Engineer: The target is the B box-type domain-containing protein from Crassostrea gigas.

Target sequence: MDPRTCAQDVHRCDLCETAIVHSYCDFCHVNLCKPCILDHILDEYEKHKIVPFQERRSTLIYPNCGKHPQKNCELQCRECGTFVCSSCMASDQHKGHSFVEVREVYKTNKDIIEKDTKEYENLIFHKYEQIVLDLENQLANLDGGYEKLTTTMSKQGEQ

Starting minibinder sequence: SALFRGVRRRFLRARDFLENQNPRGLRDVVRAFRAYERAVENGSPDVDLALLAFNRAISRALAQ

The two are predicted to dock like this:
């Protein structure tokens, strides 16, 4: 059994941080317990899409473009390193520059984070496995020494 | 140390991803990273526990 799943399988509400999740807002990407749904909807955030937690989508959220408020930044300029929308891409500021899809940048980053996190967890578990084995060997050596001492004392007493 | 620099790089990459994808989860990741950072600076015996807590915070934030 993976130790990470025993305590982490329980999803809790992001607003109250105590109750078990019931629903999910696809626009805000927050877990909601049943009581907190109303509080969340009455929040001044304009758009909410409440779905059952089991039906939540893992959709990417693109940054909004500051220069073109109705557009999202779906591209990254390789030369400038900035996230840009299609109108920014066409502007003179980025003339002649090359672009990559933010979707691919996020996918790559997520994969790297997940791989590295697993590697560090495995290193920690291995370290503690070795500590336990070393302690068990030390205890076995002490038990062996105690038995030798007891046997020696018993033989001296018979003589 | 090389281990700390590696953990810090992972934190920065997670921040860049999560600030738009899960800002609430990022809050937990930041808190856990700062606790790990303090444990390293202070030479605390709890540094491995703090690193595991940081890993959990990342995994929870990415699972959403």
């Amino acid at each position: 059994m993976d130790p990470r799943t025993c305590a982490q399988d329980v999803h809790r509400c992001d607003l109250c941080e105590t109750a078990i999740v019931h629903s999910y807002c696809d626009f805000c990407h927050v877990n909601l317990c049943k009581p907190c749904i109303l509080d969340h909807i009455l929040d001044e955030y304009e758009k909410h899409k409440i779905v059952p937690f089991q039906e939540r989508r893992s959709t990417l959220i693109y940054p909004n473009c500051g220069k073109h408020p109705q557009k999202n930044c779906e591209l990254q300029c390789r030369e400038c390193g900035t996230f840009v929308c299609s109108s920014c891409m066409a502007s003179d500021q980025h003339k002649g520059h090359s672009f990559v899809e933010v979707r691919e940048v996020y996918k790559t980053n997520k994969d790297i984070i997940e791989k590295d996190t697993k590697e560090y967890e495995n290193l920690i578990f291995h370290k503690y496995e070795q500590i336990v084995l070393d302690l068990e060997n030390q205890l076995a050596n002490l038990d062996g020494g105690y038995e030798k001492l007891t046997t020696t004392m018993s033989k001296q007493g018979e003589q | 140390s090389a281990l700390f620099r590696g953990v810090r790089r992972r934190f920065l990459r997670a921040r860049d991803f999560l600030e738009n994808q899960n800002p609430r989860g990022l809050r937990d990741v930041v808190r856990a990273f700062r606790a790990y950072e303090r444990a390293v600076e202070n030479g605390s015996p709890d540094v491995d526990l703090a690193l595991l807590a940081f890993n959990r915070a990342i995994s929870r934030a990415l699972a959403q």

Analyst: Every structure and binding outcome here comes from prediction, not from measurement.

Engineer: If you try N20W/S59K in the binder, what outcome for binding do you anticipate?

Analyst: A predicted improvement, so this variant becomes the current lead. On binder helix 1, Asn20 hydrogen-bonds to target Tyr106, whereas Trp20 rests against target Pro63, a good partner for an aromatic ring. On helix 3, Ser59 only grazes target Thr117 and Glu121, while the longer, positive Lys59 packs against the first and forms a salt bridge with the second. The replacements arrive together, so neither can take the credit alone.

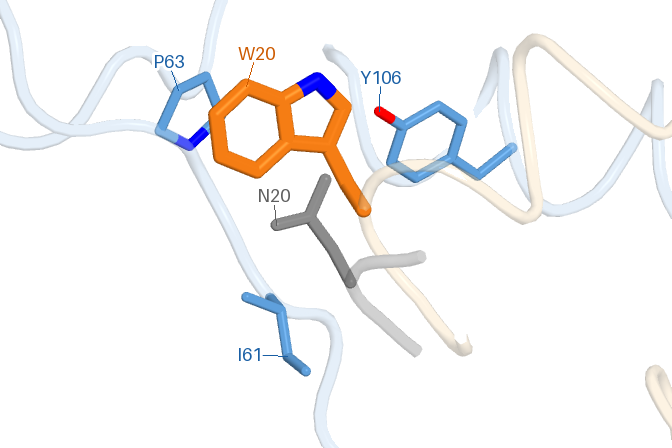
N20W, with the old side chain gray, the new one orange and target Ile61, Pro63 and Tyr106 blue. In every panel, a dashed line is a polar contact in that particular model; the discussion ignores those that don't recur across predictions.

Engineer: Does R60M improve the binder's affinity for the target?

Analyst: No, predicted affinity is steady, and the current lead stays. Neither arginine nor methionine makes a lasting target contact from this helix 3 position, so losing the charge appears to matter little.

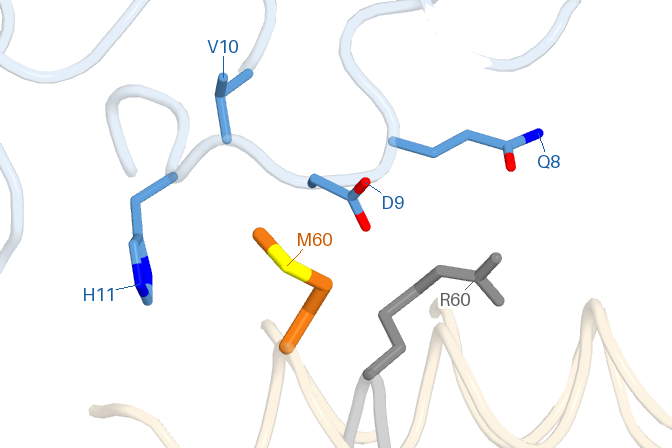
R60M, shown with target Gln8, Asp9, Val10 and His11.

Engineer: Is complex formation favoured or disfavoured by A14N?

Analyst: Disfavoured in the prediction, so Ala14 stays on binder helix 1. Both side chains lie against target Ile113, but with asparagine the binder shifts. Some new contacts form, while binder Arg13 loses its hydrogen bond to target Asn109. A larger, polar amide probably sits poorly against the hydrophobic isoleucine.

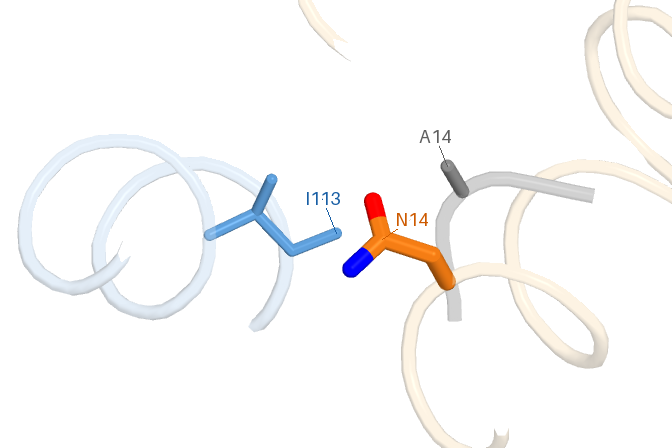
A14N, shown with target Ile113.

Engineer: What is the expected binding outcome of R13V/A14I?

Analyst: Probably diminished binding, and neither replacement is kept. On binder helix 1, Arg13 hydrogen-bonds to target Asn109 and lies along Ile112 and Ile113, whereas the short Val13 hardly reaches Asn109. Binder Ile14 meets target Asn109 instead of Ile113. The pose moves, and binder Leu3 and Val7 come off target Tyr120. Lost reach at position 13, added bulk at 14, or both could be responsible.

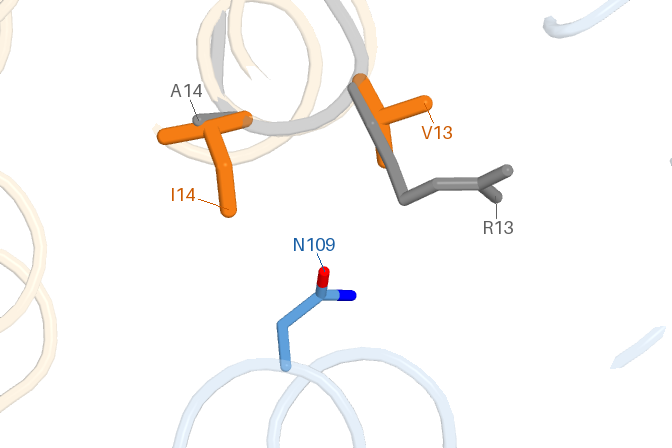
R13V/A14I with target Asn109, the old binder overlaid on the new pose.

Engineer: In terms of binding, is the R56H variant an improvement or a regression over the current lead?

Analyst: Neither; it is predicted to perform on par and is not adopted. This position on binder helix 3 has no stable contact with the target as either arginine or histidine.

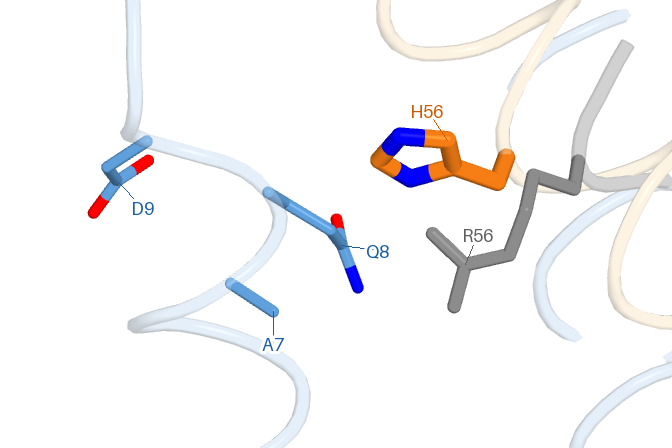
R56H, shown with target Ala7, Gln8 and Asp9.

Engineer: What do you anticipate for binding with A14G?

Analyst: A predicted decline, so alanine is retained. The methyl group of binder Ala14 rests on target Ile113, and glycine all but loses that contact. Glycine also tends to destabilise helices. Taken with the asparagine result, this suggests that the position suits a small, nonpolar, helix-friendly residue.

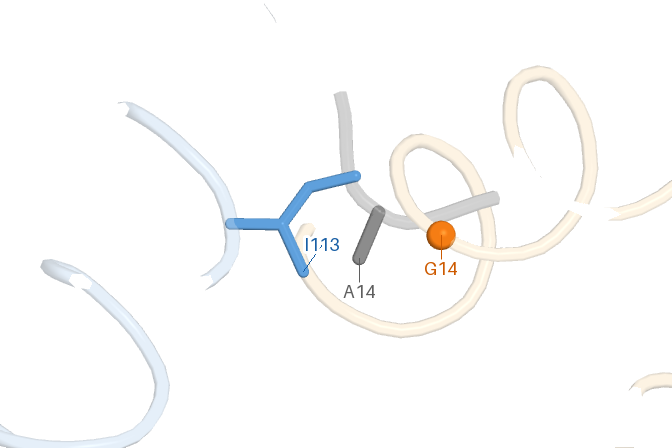
A14G, shown with target Ile113.

Engineer: Can you tell me whether F17Y improves affinity?

Analyst: Yes, predicted affinity improves, and Tyr17 joins Trp20 and Lys59 in the current lead. On binder helix 1, both rings pack against target Tyr106 and Lys110. Tyrosine adds a hydroxyl, but no new hydrogen bond appears, so the contacts do not explain the gain.

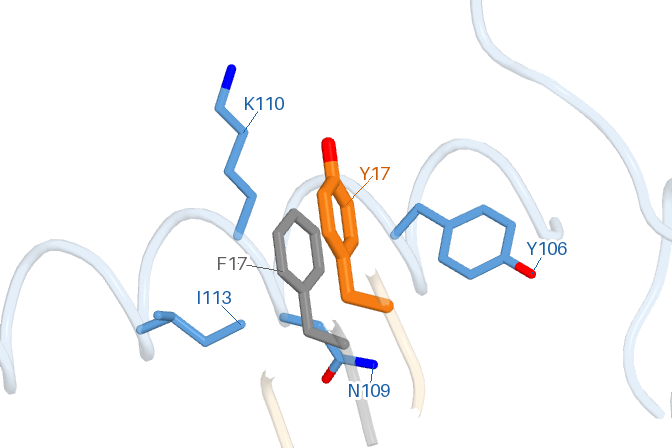
F17Y, shown with target Tyr106, Asn109, Lys110 and Ile113.

Engineer: Does R10L favour or disfavour formation of the complex?

Analyst: It is predicted to favour it, and Leu10 enters the current lead. On binder helix 1, Arg10 lies against target Asp116, Thr117 and Tyr120, hydrogen-bonding to Thr117. Leucine gives up Thr117, keeps the other two and adds target Ile113. Elsewhere, hydrogen bonds form from the backbone of binder Gly6 to target Tyr120 and from binder Asn55 to the backbone of target Thr117, although binder Leu62 leaves target Lys110. An uncharged, hydrophobic side chain plausibly suits the stretch between Ile113 and Tyr120 better than arginine does.

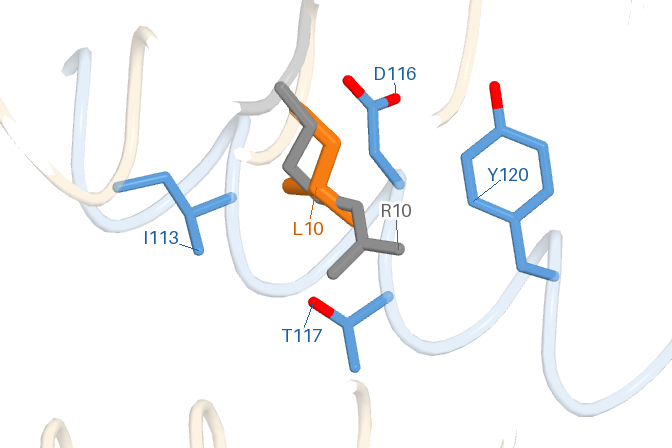
R10L, shown with target Ile113, Asp116, Thr117 and Tyr120.

Engineer: What binding outcome is expected from R13P?

Analyst: Probably greatly diminished binding, so the binder keeps Arg13. Proline loses the hydrogen bond to target Asn109 and the packing against Ile112, and only brushes Asn109 and Ile113. It also lacks the backbone amide hydrogen that a helix relies on, so strain in binder helix 1 may add to the cost.

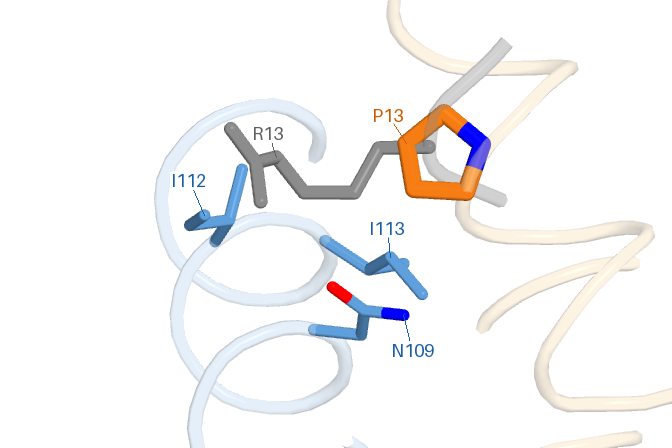
R13P, shown with target Asn109, Ile112 and Ile113.

Engineer: Is the R60K variant a step up or down from the current lead?

Analyst: Neither; modelled binding is on par, and the current lead stands. Lysine keeps the positive charge and, like arginine, finds no consistent partner on the target. Binder Leu52 picks up a contact with target Glu121, to no evident benefit.

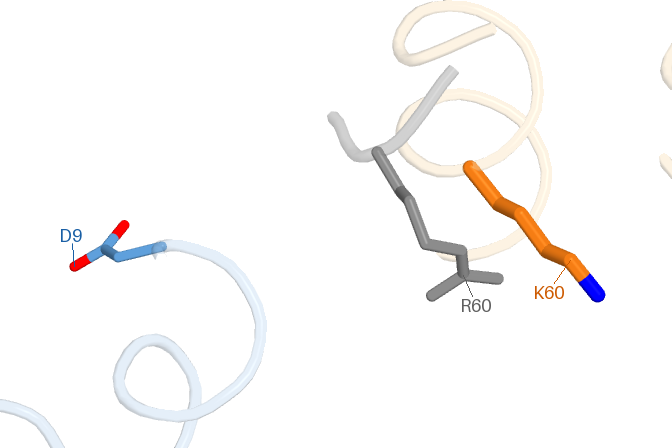
R60K, shown with target Asp9.

Engineer: If you try A14I/L51E, what happens to binding?

Analyst: A large predicted decline, and both replacements are dropped. Binder Ala14 only skims target Ile113 in the current lead, while Ile14 packs against it. On binder helix 3, Leu51 rests on target Ile124; Glu51 instead forms a salt bridge with target Lys127 and meets Tyr120 through packing and a backbone hydrogen bond. Meanwhile, binder Leu3, Gly6 and Val7 lose contacts with that tyrosine. Crowding at position 14 or the loss of a hydrophobic pairing at 51 could outweigh the new interactions, but this variant cannot separate the two.

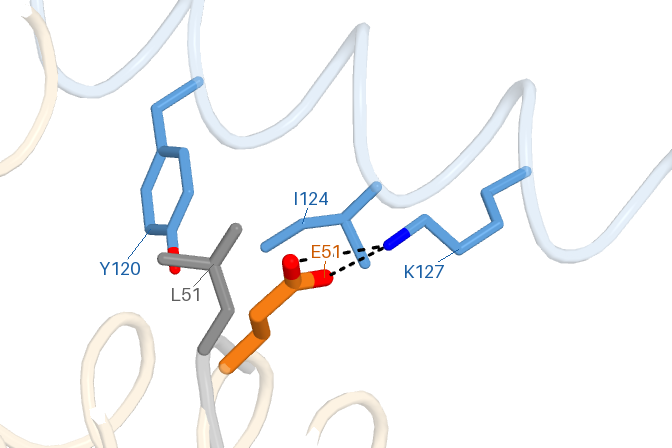
L51E with target Tyr120, Ile124 and Lys127, the old binder overlaid on the new pose.

Engineer: Does D48L raise affinity for the target?

Analyst: No, computed affinity holds steady, so Asp48 stays on binder helix 3. Aspartate forms a salt bridge with target Lys127, whereas leucine packs against Lys127 and Tyr128. The packing may offset the lost charge pair, or the position may simply contribute little.

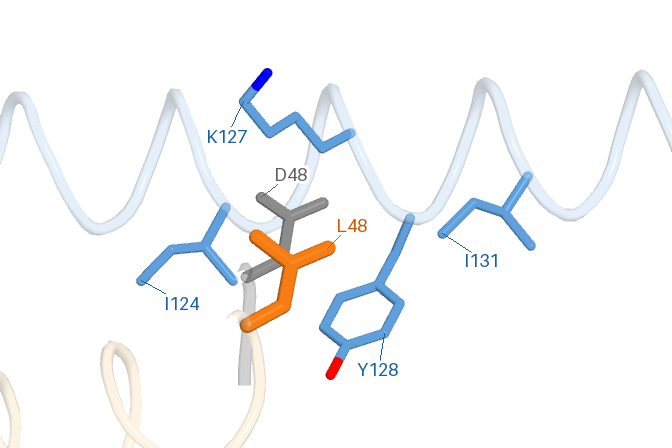
D48L, shown with target Ile124, Lys127, Tyr128 and Ile131.

Engineer: Is complex formation favoured or disfavoured by A63Y/Q64K?

Analyst: Neither; it is predicted to be unaffected, and the pair is not carried forward. Binder Ala63, at the end of helix 3, and the terminal Gln64 make only glancing contacts. Tyr63 packs against and hydrogen-bonds to target Glu114, and Lys64 makes backbone hydrogen bonds with target His11 and Arg56. Chain ends are often mobile, which may be why these additions bring no clear gain.

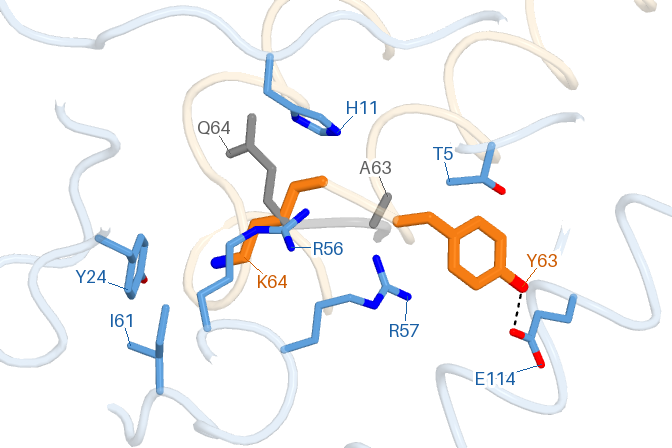
A63Y/Q64K, shown with target residues including His11, Arg56, Arg57 and Glu114.

Engineer: What is the expected outcome of R60Y?

Analyst: Probably unchanged binding, with no change to the current lead. An aromatic ring at binder position 60 engages the target no more steadily than arginine, methionine or lysine does.

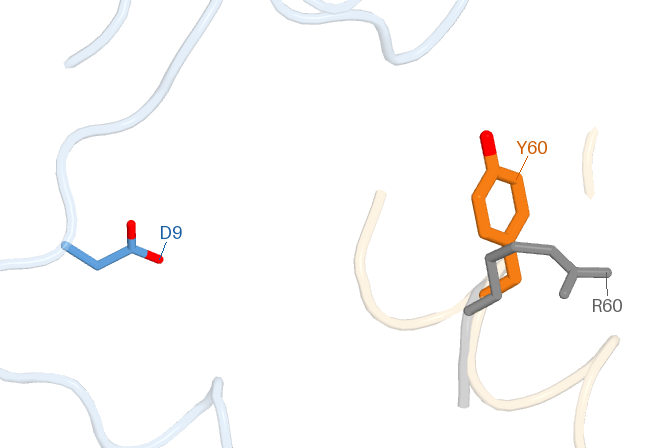
R60Y, shown with target Asp9.

Engineer: For binding, is L10Y an improvement or a regression?

Analyst: Neither; it is modelled as on par, so the binder retains Leu10. Tyrosine keeps target Asp116 and Tyr120 and trades Ile113 for packing and a hydrogen bond with Thr117. Binder Leu3 loses target Tyr120, and binder Arg13 loses its hydrogen bond to target Asn109. Tyrosine has the partners arginine had yet matches leucine, which suggests that a neutral, largely hydrophobic side chain matters more here than the Ile113 contact itself.

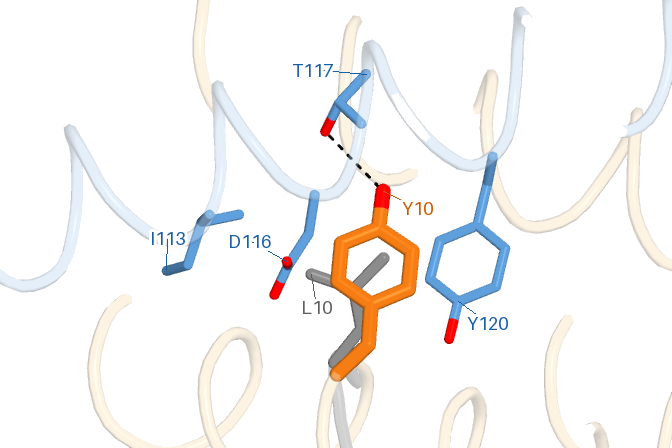
L10Y, shown with target Ile113, Asp116, Thr117 and Tyr120.

Engineer: What effect on binding do you anticipate from L52S?

Analyst: Essentially no predicted change, and Leu52 remains. From binder helix 3 it packs against target Ile124 and Phe125, while serine scarcely reaches Ile124. Binder Leu62 also loses target Ile113. The contacts do not explain why so little changes, but the packing at position 52 seems dispensable.

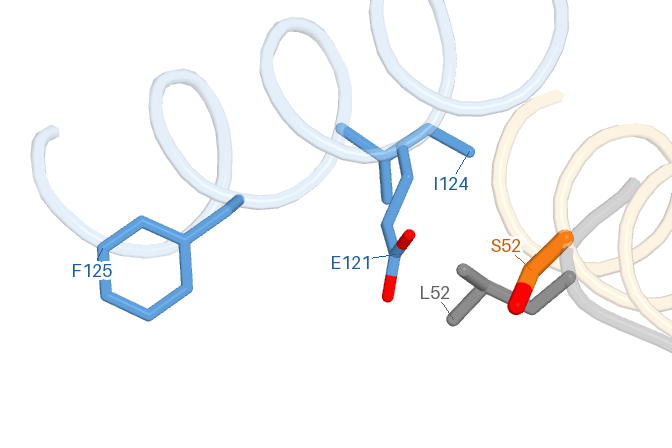
L52S, shown with target Glu121, Ile124 and Phe125.

Engineer: Does affinity improve with D48G?

Analyst: No, predicted affinity is about the same, and the current lead is kept. Glycine gives up the salt bridge to target Lys127 and only grazes Ile124 and Tyr128. With little to compensate for the loss, the likely reading is that binder Asp48 adds little.

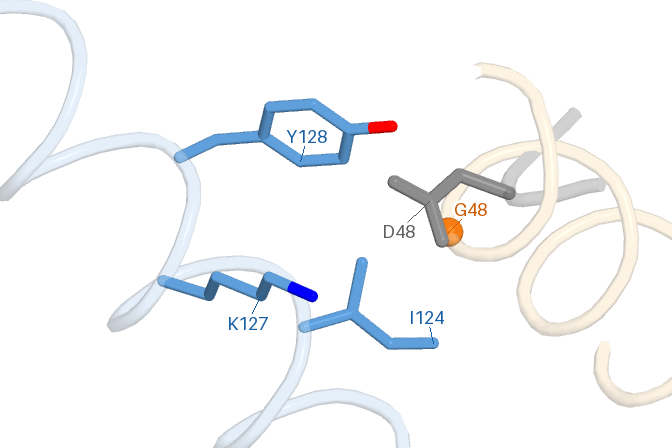
D48G, shown with target Ile124, Lys127 and Tyr128.

Engineer: Is the complex favoured or disfavoured by R56Q?

Analyst: Neither, according to the prediction, so the replacement is not kept. Binder Arg56 has no lasting target contact, and glutamine makes only a faint one with target Glu121. Binder Leu62 again slips off target Ile113 without evident cost.

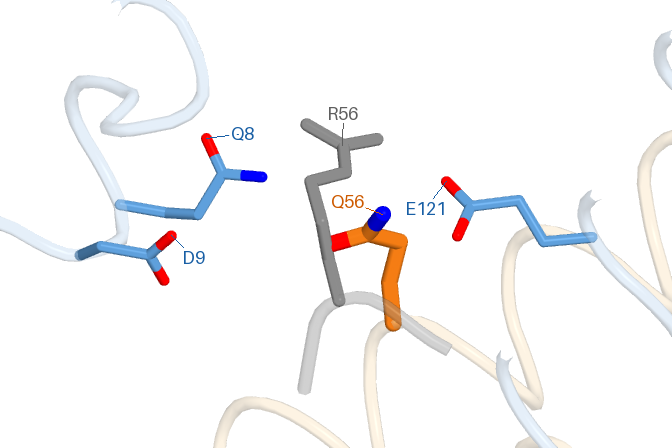
R56Q, shown with target Gln8, Asp9 and Glu121.

Engineer: Which design is best overall?

Analyst: The one carrying R10L/F17Y/N20W/S59K. It is predicted to bind far better than the starting design, and its interface is modelled with confidence.

Final sequence: SALFRGVRRLFLRARDYLEWQNPRGLRDVVRAFRAYERAVENGSPDVDLALLAFNRAIKRALAQ

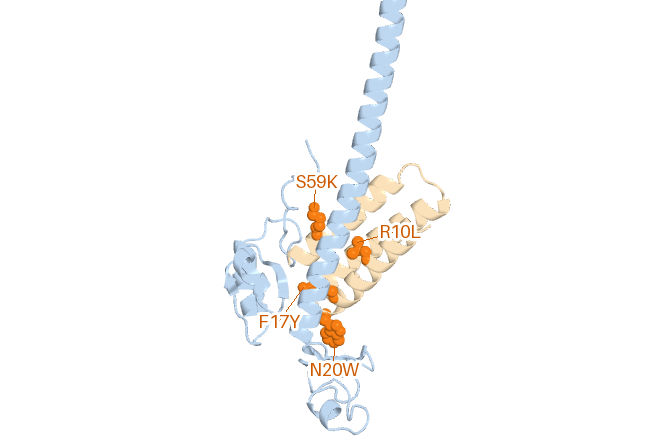
The whole final complex, with the target pale blue, the binder pale orange and the side chains that differ from the start as orange spheres.

Engineer: What does this target want from a binder?

Analyst: The predictions favour binder helices 1 and 3 lying along the target's helical surface from Tyr106 to Lys127. On helix 1, they favour leucine or tyrosine at position 10 beside target Tyr120, which binder Leu3, Gly6 and Val7 also engage. They favour a long arginine at 13 reaching target Asn109, a small alanine at 14 beside target Ile113, and tyrosine at 17 against target Tyr106 and Lys110. Tryptophan at 20, on the target's Pro63 loop, and lysine at 59, pairing with target Glu121, are supported only as a pair. On helix 3, Leu51 against target Ile124 and Asn55 against target Thr117 look worth keeping, though neither is varied alone.

The predictions argue against proline at binder position 13 and glycine or asparagine at 14, and against the combinations R13V/A14I and A14I/L51E. The replacements at binder positions 48, 52, 56, 60, 63 and 64 leave predicted binding about the same, even where they add or remove contacts.